Picture a protein surface where proline, methionine and phenylalanine sit right beside lysines and acids. A binder there has to cover the greasy side chains without stranding a charge, and it has to do both with one small face. The target was HPr kinase from Dictyobacter, possibly just one domain of it, and the binder was a helical miniprotein of 92 residues. Structures and binding outcomes alike were computed from modelled interfaces, not measured, so whether any of these designs really binds is unknown.

Target sequence: MKYKAVLFDLDDTLLKTAVIKWAHHKAVAKQFYNIDLTDEALAKHWGMPFEPMIAILYQEADTPENMLKANVSLEDQFLKEVQEDGLAIVNALLDAGVEVGVITSTLGSRARNDLMRLGFPVDQFFLLQGADDEPVHKPDPKVFEKALKLLSEKRITRQEVLYIGDALMDYYASRDAGIGFIGVTTGFVAQEQFEREGAHACSSLAEIVCALQA
Starting binder: MAKNLYKKVKGLNEEELKEFIEELVEYIKEGEDNLNEVIDSINEAREKDPRNPKFKSFLDKLAIEASKGIEDEDTFQRLIMAITAYAGNYGG

Structure prediction before any mutation:
Amino acid sequence: MKYKAVLFDLDDTLLKTAVIKWAHHKAVAKQFYNIDLTDEALAKHWGMPFEPMIAILYQEADTPENMLKANVSLEDQFLKEVQEDGLAIVNALLDAGVEVGVITSTLGSRARNDLMRLGFPVDQFFLLQGADDEPVHKPDPKVFEKALKLLSEKRITRQEVLYIGDALMDYYASRDAGIGFIGVTTGFVAQEQFEREGAHACSSLAEIVCALQA
Amino acid sequence: MAKNLYKKVKGLNEEELKEFIEELVEYIKEGEDNLNEVIDSINEAREKDPRNPKFKSFLDKLAIEASKGIEDEDTFQRLIMAITAYAGNYGG
Repeated sequence: MKYKAVLFDLDDTLLKTAVIKWAHHKAVAKQFYNIDLTDEALAKHWGMPFEPMIAILYQEADTPENMLKANVSLEDQFLKEVQEDGLAIVNALLDAGVEVGVITSTLGSRARNDLMRLGFPVDQFFLLQGADDEPVHKPDPKVFEKALKLLSEKRITRQEVLYIGDALMDYYASRDAGIGFIGVTTGFVAQEQFEREGAHACSSLAEIVCALQA
Repeated sequence: MAKNLYKKVKGLNEEELKEFIEELVEYIKEGEDNLNEVIDSINEAREKDPRNPKFKSFLDKLAIEASKGIEDEDTFQRLIMAITAYAGNYGG
């Protein structure tokens, strides 16, 4: 294995997110707006910017500010969980002297709270970058600029950096930044979809662990 | 129609912007060349001024109207990807 640094996406990569947050949106839609939100609506709009997404999901039943407040009000009932082998892969990489970081489309404070609550060694990460930390977002490759600068100071080259994520936006950002990518099919992108785009993908974090230890 | 969306949006009031967004969704539906023009213009705006509140608000509204009006999944997802690169997305 040639990677000296591994960066992770958070949602549906290290954490189980969609199954829980779809339940969250359904509860908000039902409790506040008497909407029986369907899986079809969620699947179609999952991946949109958050505020437009909830506007569509809640059928514009309220002001944007109130729909956001309604969503936040139930957040504590719908906490994200650890993805299978998520703690194990992070700890194994750190024990092997590999730099570990997270780059996520989630707000940084929210990501930190979830990771700490779930027992991740966040203080050992070289970087935890939330959506609010940088002015650019996936699939823009510039999301990796800070990570690559920090790693270059450790003499880790772009070719020694791997990003692990569950979405095509993760792949496009990685490809265009010139870093390695391995997809995991724990989100909504299937193996053949990754492969059609030219990305390597595995069915689980456990499969990726085996590949990295070679 | 979609060249230099950044400048176009800057010059529109709220009522004009609403009408323009509706027209833009129909323009996108006409074909892939039109979609590509819109995507290129969003990318150009991102390079020029990635934090403009009015342009972000325009893109959020475009996403909502596109969700209502664009049935072709590939067209919709390509547009959303360009919008997300500018506006961001982060789940609750």

The target's W46–P52 stretch, a loop running into a helix, lay at the heart of the site. Binder helix 4 set D60, A63 and I64 against target P52. Helix 5 reached target H45, M48 and P139, R46 on helix 3 paired with target D140, and the binder's C-terminal tail followed helix 5. Swaps were made in small groups on the best design so far, which I'll call the parent; a mutant took its place only by ranking higher.

The first mutant changed the tail, with swaps Y90R and G92H. Y90 had packed on target L107 and A131, while G92 had only grazed K21, F50 and K80. The pair was predicted to improve binding, and both swaps were carried forward. R90 now packed on target G47 and S105, and H92 hydrogen-bonded to D11 while packing on D11, T17 and W46. A polar ring where glycine had offered no side chain may have helped, though the swaps weren't separated.

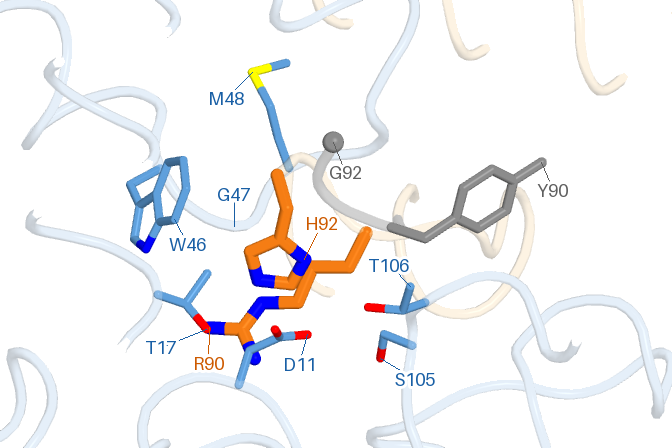
Y90R and G92H near target D11, T17, W46 and S105, with old side chains gray, new ones orange and target residues blue. Throughout, dashed lines are the polar contacts of just the one model drawn; only those that persist from model to model count as bonds in the text.

Next came R51Y and A85R. The side chain of R51, in the loop before helix 4, had hydrogen-bonded to the backbone of target E134 and packed on P135; A85, on helix 5, had brushed H137, K138 and P139. Predicted affinity was lower, so the parent stayed. Y51 only grazed P135, although R85 did pack on P139. Losing R51's hydrogen bond is a plausible cause, but A85R can't be cleared.

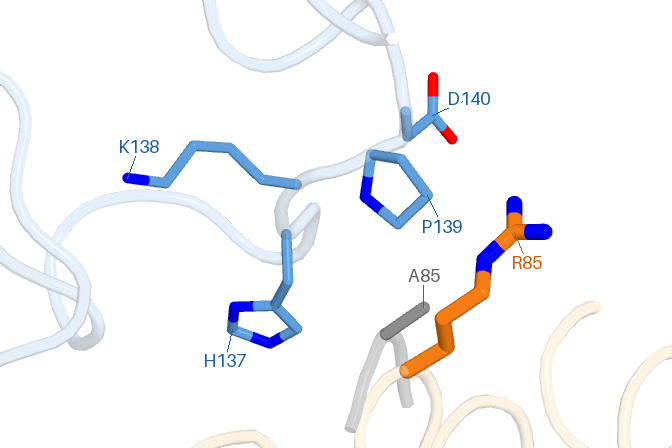
A85R beside target H137, K138, P139 and D140.

The next mutant combined R46D, K56M and D60E. R46 had held a salt bridge with target D140, K56 had lightly touched E51, and D60 had packed on P52 with its charge near like-charged E51. The outcome was predicted to be neutral, and the parent stayed. D46 now faced D140 with like charge, M56 had no steady contact, and E60 behaved much as D60 had. The contacts don't explain why losing the salt bridge cost so little.

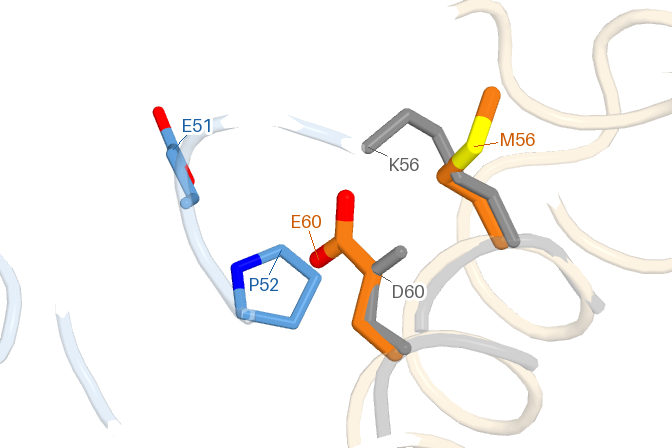
K56M and D60E near target E51 and P52.

Back in the tail, N89T was paired with H92G. N89 had shared a backbone–backbone hydrogen bond with target F50 and packed on L107; H92 had its contacts with D11, T17 and W46. This mutant ranked lower and was dropped. T89 kept both of N89's contacts, whereas G92 merely skimmed K21, H25 and F50. The missing side chain at 92 is the likelier reason.

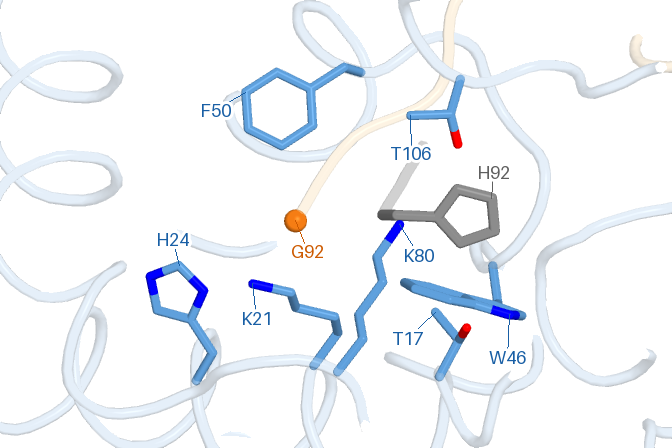
H92G near target T17, K21, W46 and F50.

Then T84I, on helix 5, was tried with N89S. T84 had packed on target P49 and M169, and N89 was as before. Predicted affinity was essentially unchanged, and the parent held. I84 kept both contacts, while S89 kept the backbone hydrogen bond to F50 but not the packing on L107. Those small differences probably mattered little.

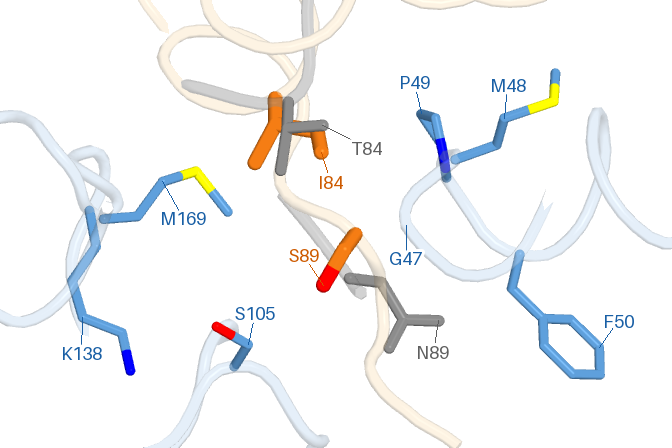
T84I and N89S near target P49, F50, S105 and M169.

R51L and G88N followed. R51 had its hydrogen bond to the backbone of target E134 and its packing on P135; G88, where the tail begins, had just touched P49 and H137. The modelled interface deteriorated badly, and neither swap was kept. L51 still packed on P135, but its side chain could not hydrogen-bond. N88 gained a backbone hydrogen bond to H137, yet H92 lost D11. The lost polar contact at 51 may have contributed.

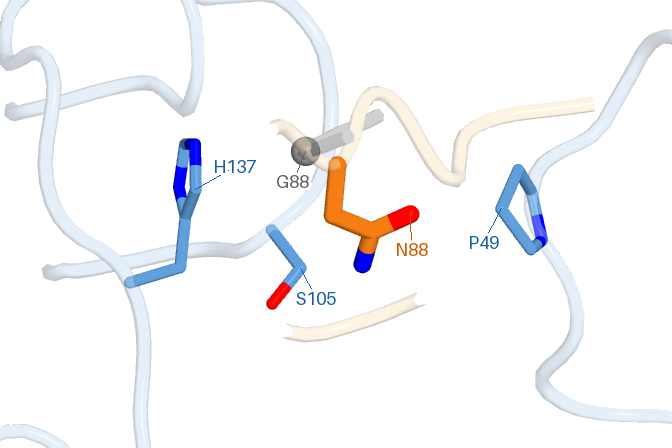
G88N near target P49, S105 and H137.

On helix 4, D60E returned, this time with A63F. D60 had packed on target P52 near E51, and A63 had lain lightly against M48, P52 and I56. The pair was predicted to be strongly deleterious, and the parent stayed. The model could no longer place this binder reliably, so there were no new contacts to read. Phenylalanine was probably too bulky for alanine's place, since D60E had been tolerated in other company.

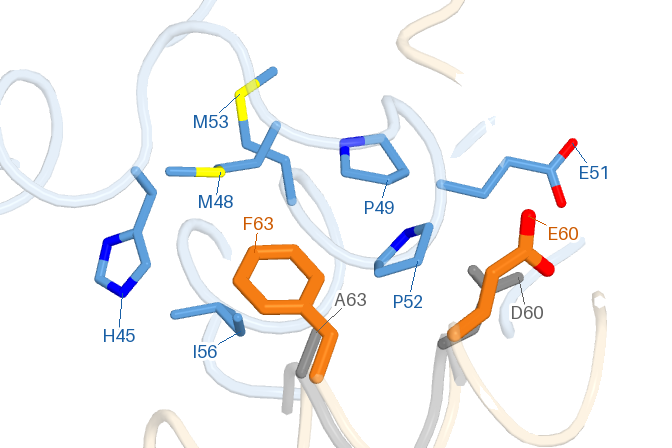
D60E and A63F near target M48, E51, P52 and I56.

A gentler pair, R46K and K56R, kept every charge. R46 had bridged to target D140 and K56 had grazed E51. The mutant ranked level with the parent, which remained in place. K46 still made the salt bridge, and R56 brushed P49 and E51. Like charge for like charge probably explains the small effect.

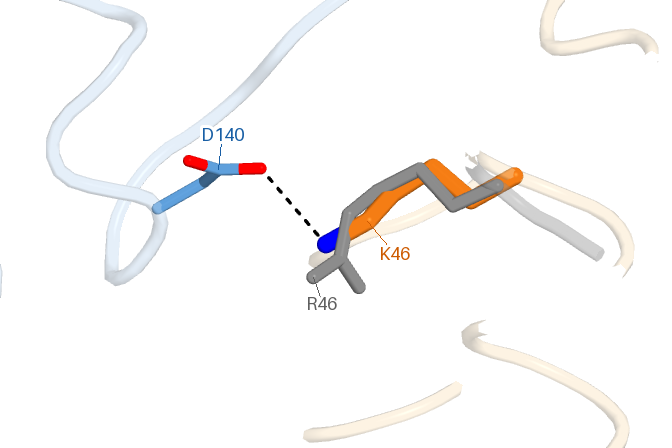
R46K beside target D140.

The next mutant carried D60Y, A63S and G91E. D60 had sat near like-charged target E51 while packing on P52, A63 had touched M48, P52 and I56 lightly, and G91 had shared a backbone–backbone hydrogen bond with M48. The modelled interface improved, and all three swaps entered the parent. Y60 packed on P49, E51 and P52, S63 stayed small, and E91 packed on F50. Trading a repelled acid for a neutral aromatic ring plausibly helped, but its share can't be isolated.

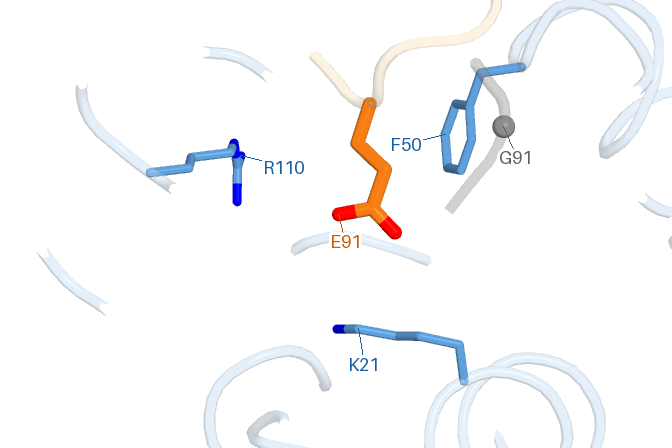
G91E near target K21, F50 and R110, with the old binder laid onto the new pose.

On this new parent, K68R and R90Q were tried. K68, on helix 4, had packed on target I56 and bridged to E60; R90 now packed on T106 and A131. The effect was predicted to be neutral, and neither swap was adopted. R68 kept the salt bridge, and Q90 packed on T106, L107 and A131. Preserved contacts probably account for the tie.

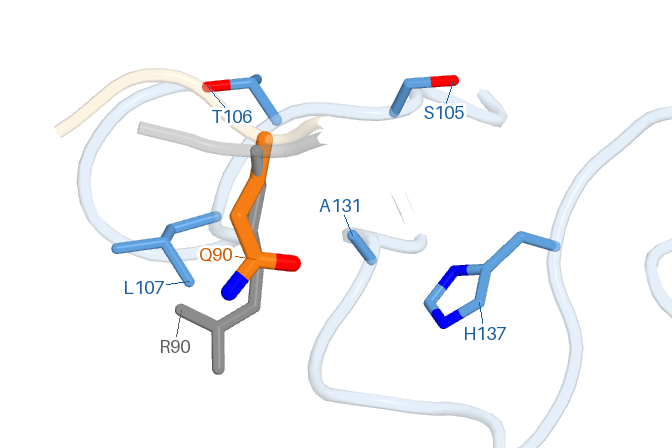
R90Q near target S105, T106, L107 and A131.

E73K and G88F came next. E73 had no steady target contact, and G88 had only touched P49 and H137. Predicted affinity was far lower, so the parent stood. K73 still reached nothing, and F88 packed on P49, but R51 lost P135 and Y60 lost P49. A large side chain in glycine's place may have disturbed its surroundings.

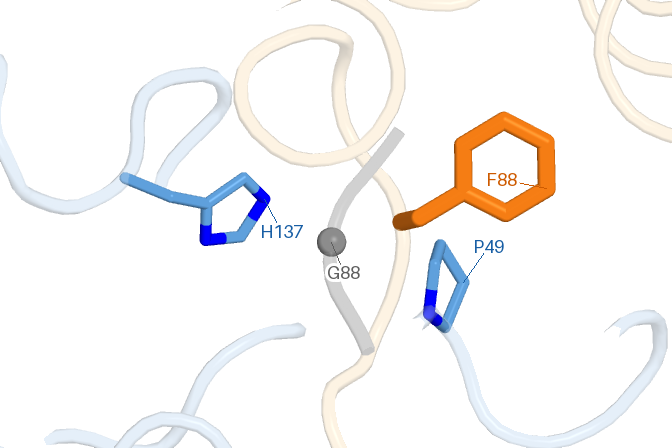
G88F near target P49 and H137.

Three swaps then came together: I70V, T84E and R90K. I70 had grazed target K44, T84 had hydrogen-bonded to the backbone of G47 and packed on M169, and R90 had packed on T106 and A131. The mutant ranked far lower and was set aside. V70 lost its touch, E84 kept only M169, and K90 merely skimmed S105 and T106. Pressing a charged group against greasy M169 was perhaps the costliest step, though nothing isolates it.

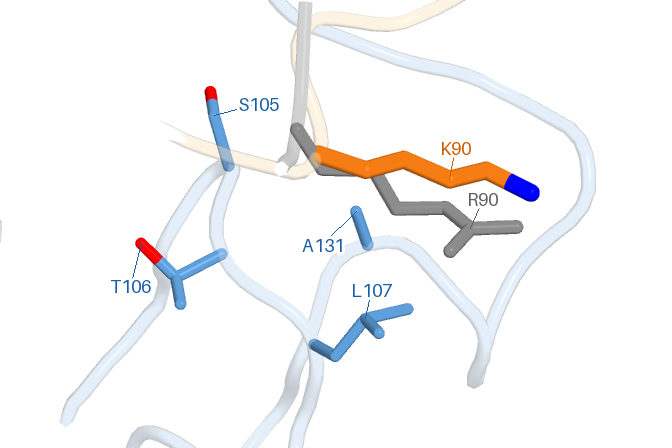
R90K near target S105, T106, L107 and A131.

F76Y, on helix 5, was tested with E91W. F76 had packed on target H45 and M48, and E91 on F50. Predicted binding barely moved, and the parent was retained. Y76 packed on K44 and H45 and hydrogen-bonded to H45; W91 spread over F50, L68, V72 and R110. Lost hydrogen bonds from S67 to H45 and from T84 to G47 may have offset those gains.

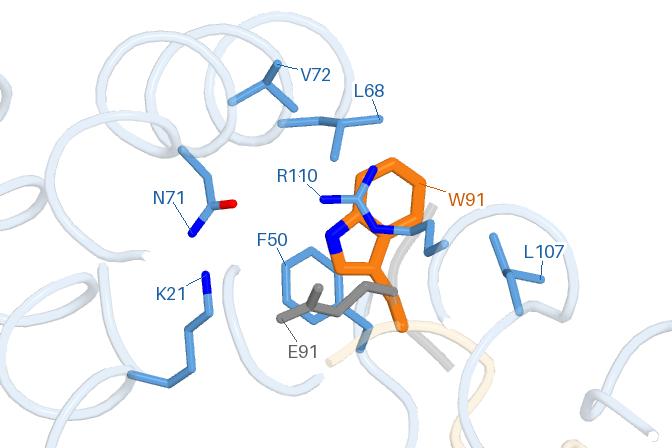
E91W near target F50, L68, V72 and R110.

The following mutant joined R51G, I64A and I80K. R51 had packed on target P135, I64 on P52 and I56, and I80 on M48. It was predicted to impair binding severely, so the parent stayed. G51 and A64 retained only light touches, while K80 kept M48 and hydrogen-bonded to the backbone of W46. Shrinking two side chains probably cost more packing than the lysine returned.

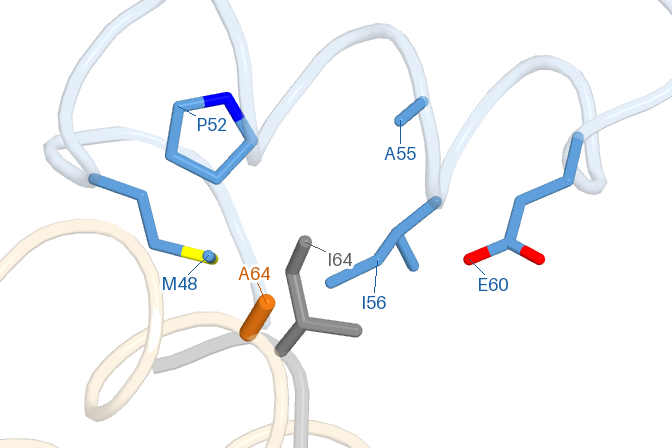
I64A near target M48, P52, A55 and I56.

R46Y was then paired with K68R. R46 had its salt bridge with target D140, and K68 its packing on I56 and bridge to E60. The pair ranked lower, and the parent held. Y46 hydrogen-bonded to D140 and R68 kept E60, but neighbouring E47 lost its salt bridge with K142. Tyrosine's bulk may have displaced E47.

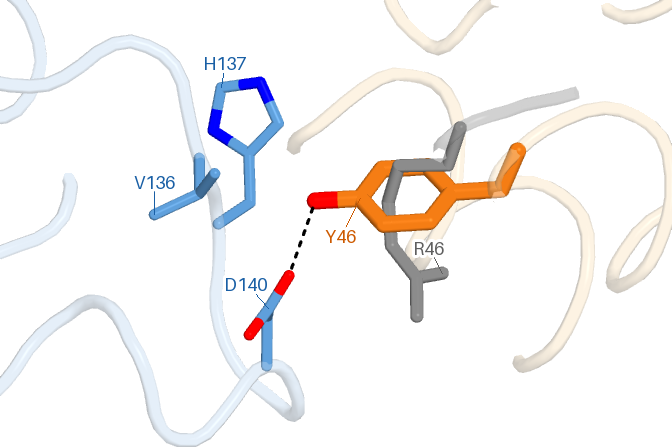
R46Y near target V136, H137 and D140.

R51P, S67Y and N89H were grouped next. R51 had packed on target P135; S67, on helix 4, had hydrogen-bonded to H45 and through its backbone to K44, while packing on I56; N89 had hydrogen-bonded to the backbone of G47. The modelled interface deteriorated sharply, and no swap survived. P51 scarcely met P135, Y67 packed on K44, H45 and I56 without either hydrogen bond, and H89 turned to F50 and L107. Tyrosine was probably too large for serine's close-fitting spot.

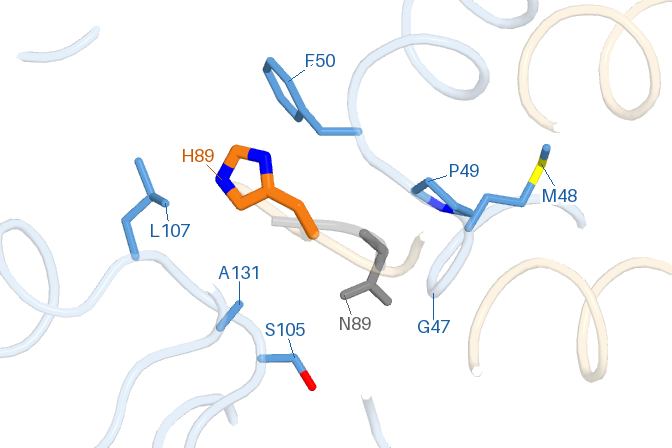
N89H near target G47, F50, S105 and L107.

F76L and E91Q revisited two positions. F76 had packed on target H45 and M48, E91 on F50. Predicted affinity fell steeply, leaving the parent unchanged. L76 had no steady contact, and Q91 only brushed F50, S105 and L107. Losing the aromatic ring at 76 is a reasonable suspect, since tyrosine had kept its hold on H45.

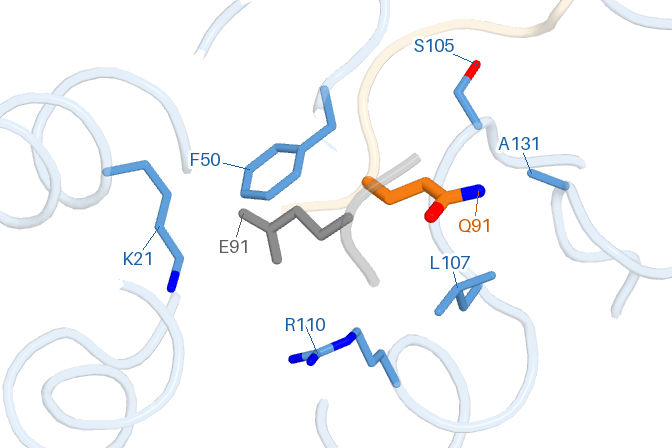
E91Q near target F50, S105, L107 and R110.

I80K returned, now with A87Y, both on helix 5. I80 had packed on target M48, and A87 had just touched P49 and H137. This mutant was predicted to be beneficial, and both swaps joined the parent. K80 packed on M48 and hydrogen-bonded to the backbone of K44 and W46; Y87 packed on P49 and P52 and hydrogen-bonded to E51. Side chains that combined greasy and polar contact probably suited this mixed surface.

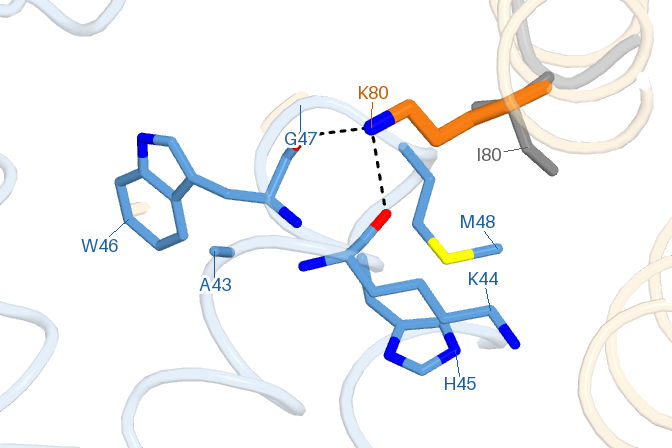
I80K near target K44, H45, W46 and M48.

That mutant was the overall best, with predicted affinity far higher than the starting design's. It carried D60Y, A63S, I80K, A87Y, Y90R, G91E and G92H, and in its final model E91 also formed a salt bridge with target R110.

Final binder: MAKNLYKKVKGLNEEELKEFIEELVEYIKEGEDNLNEVIDSINEAREKDPRNPKFKSFLYKLSIEASKGIEDEDTFQRLKMAITAYYGNREH

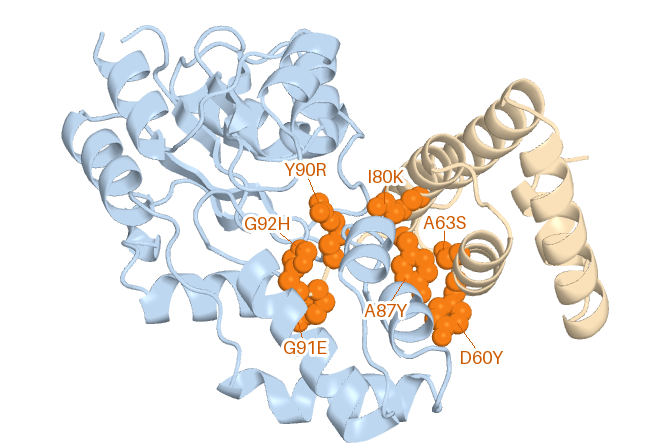
The whole final complex, target pale blue and binder pale orange, with the side chains that differ from the start as orange spheres.

So what does this target want from a binder? Around target P49–P52, the predictions favor aromatic side chains at binder positions 60 and 87, a small residue at 63 and a full-sized greasy one at 64. Serine at 67 suits the edge near target H45, where 76 should stay aromatic. Lysine at 80 can cover M48 and still reach backbone; it failed only alongside R51G and I64A. In the tail, histidine at 92 looks better than glycine, and arginine at 90 was matched by glutamine but not, in mixed company, by lysine. At 91, glutamate and tryptophan both served. Keep R51, since every mutant that replaced it ranked lower, and keep G88, where asparagine and phenylalanine both came with large losses. Avoid bulk at 63 and 67, and an acid at 84. Position 46 is more forgiving: aspartate and lysine passed, and tyrosine's poor showing came with K68R. Most of these swaps travelled together, so treat each lesson as a strong hint to be tested alone.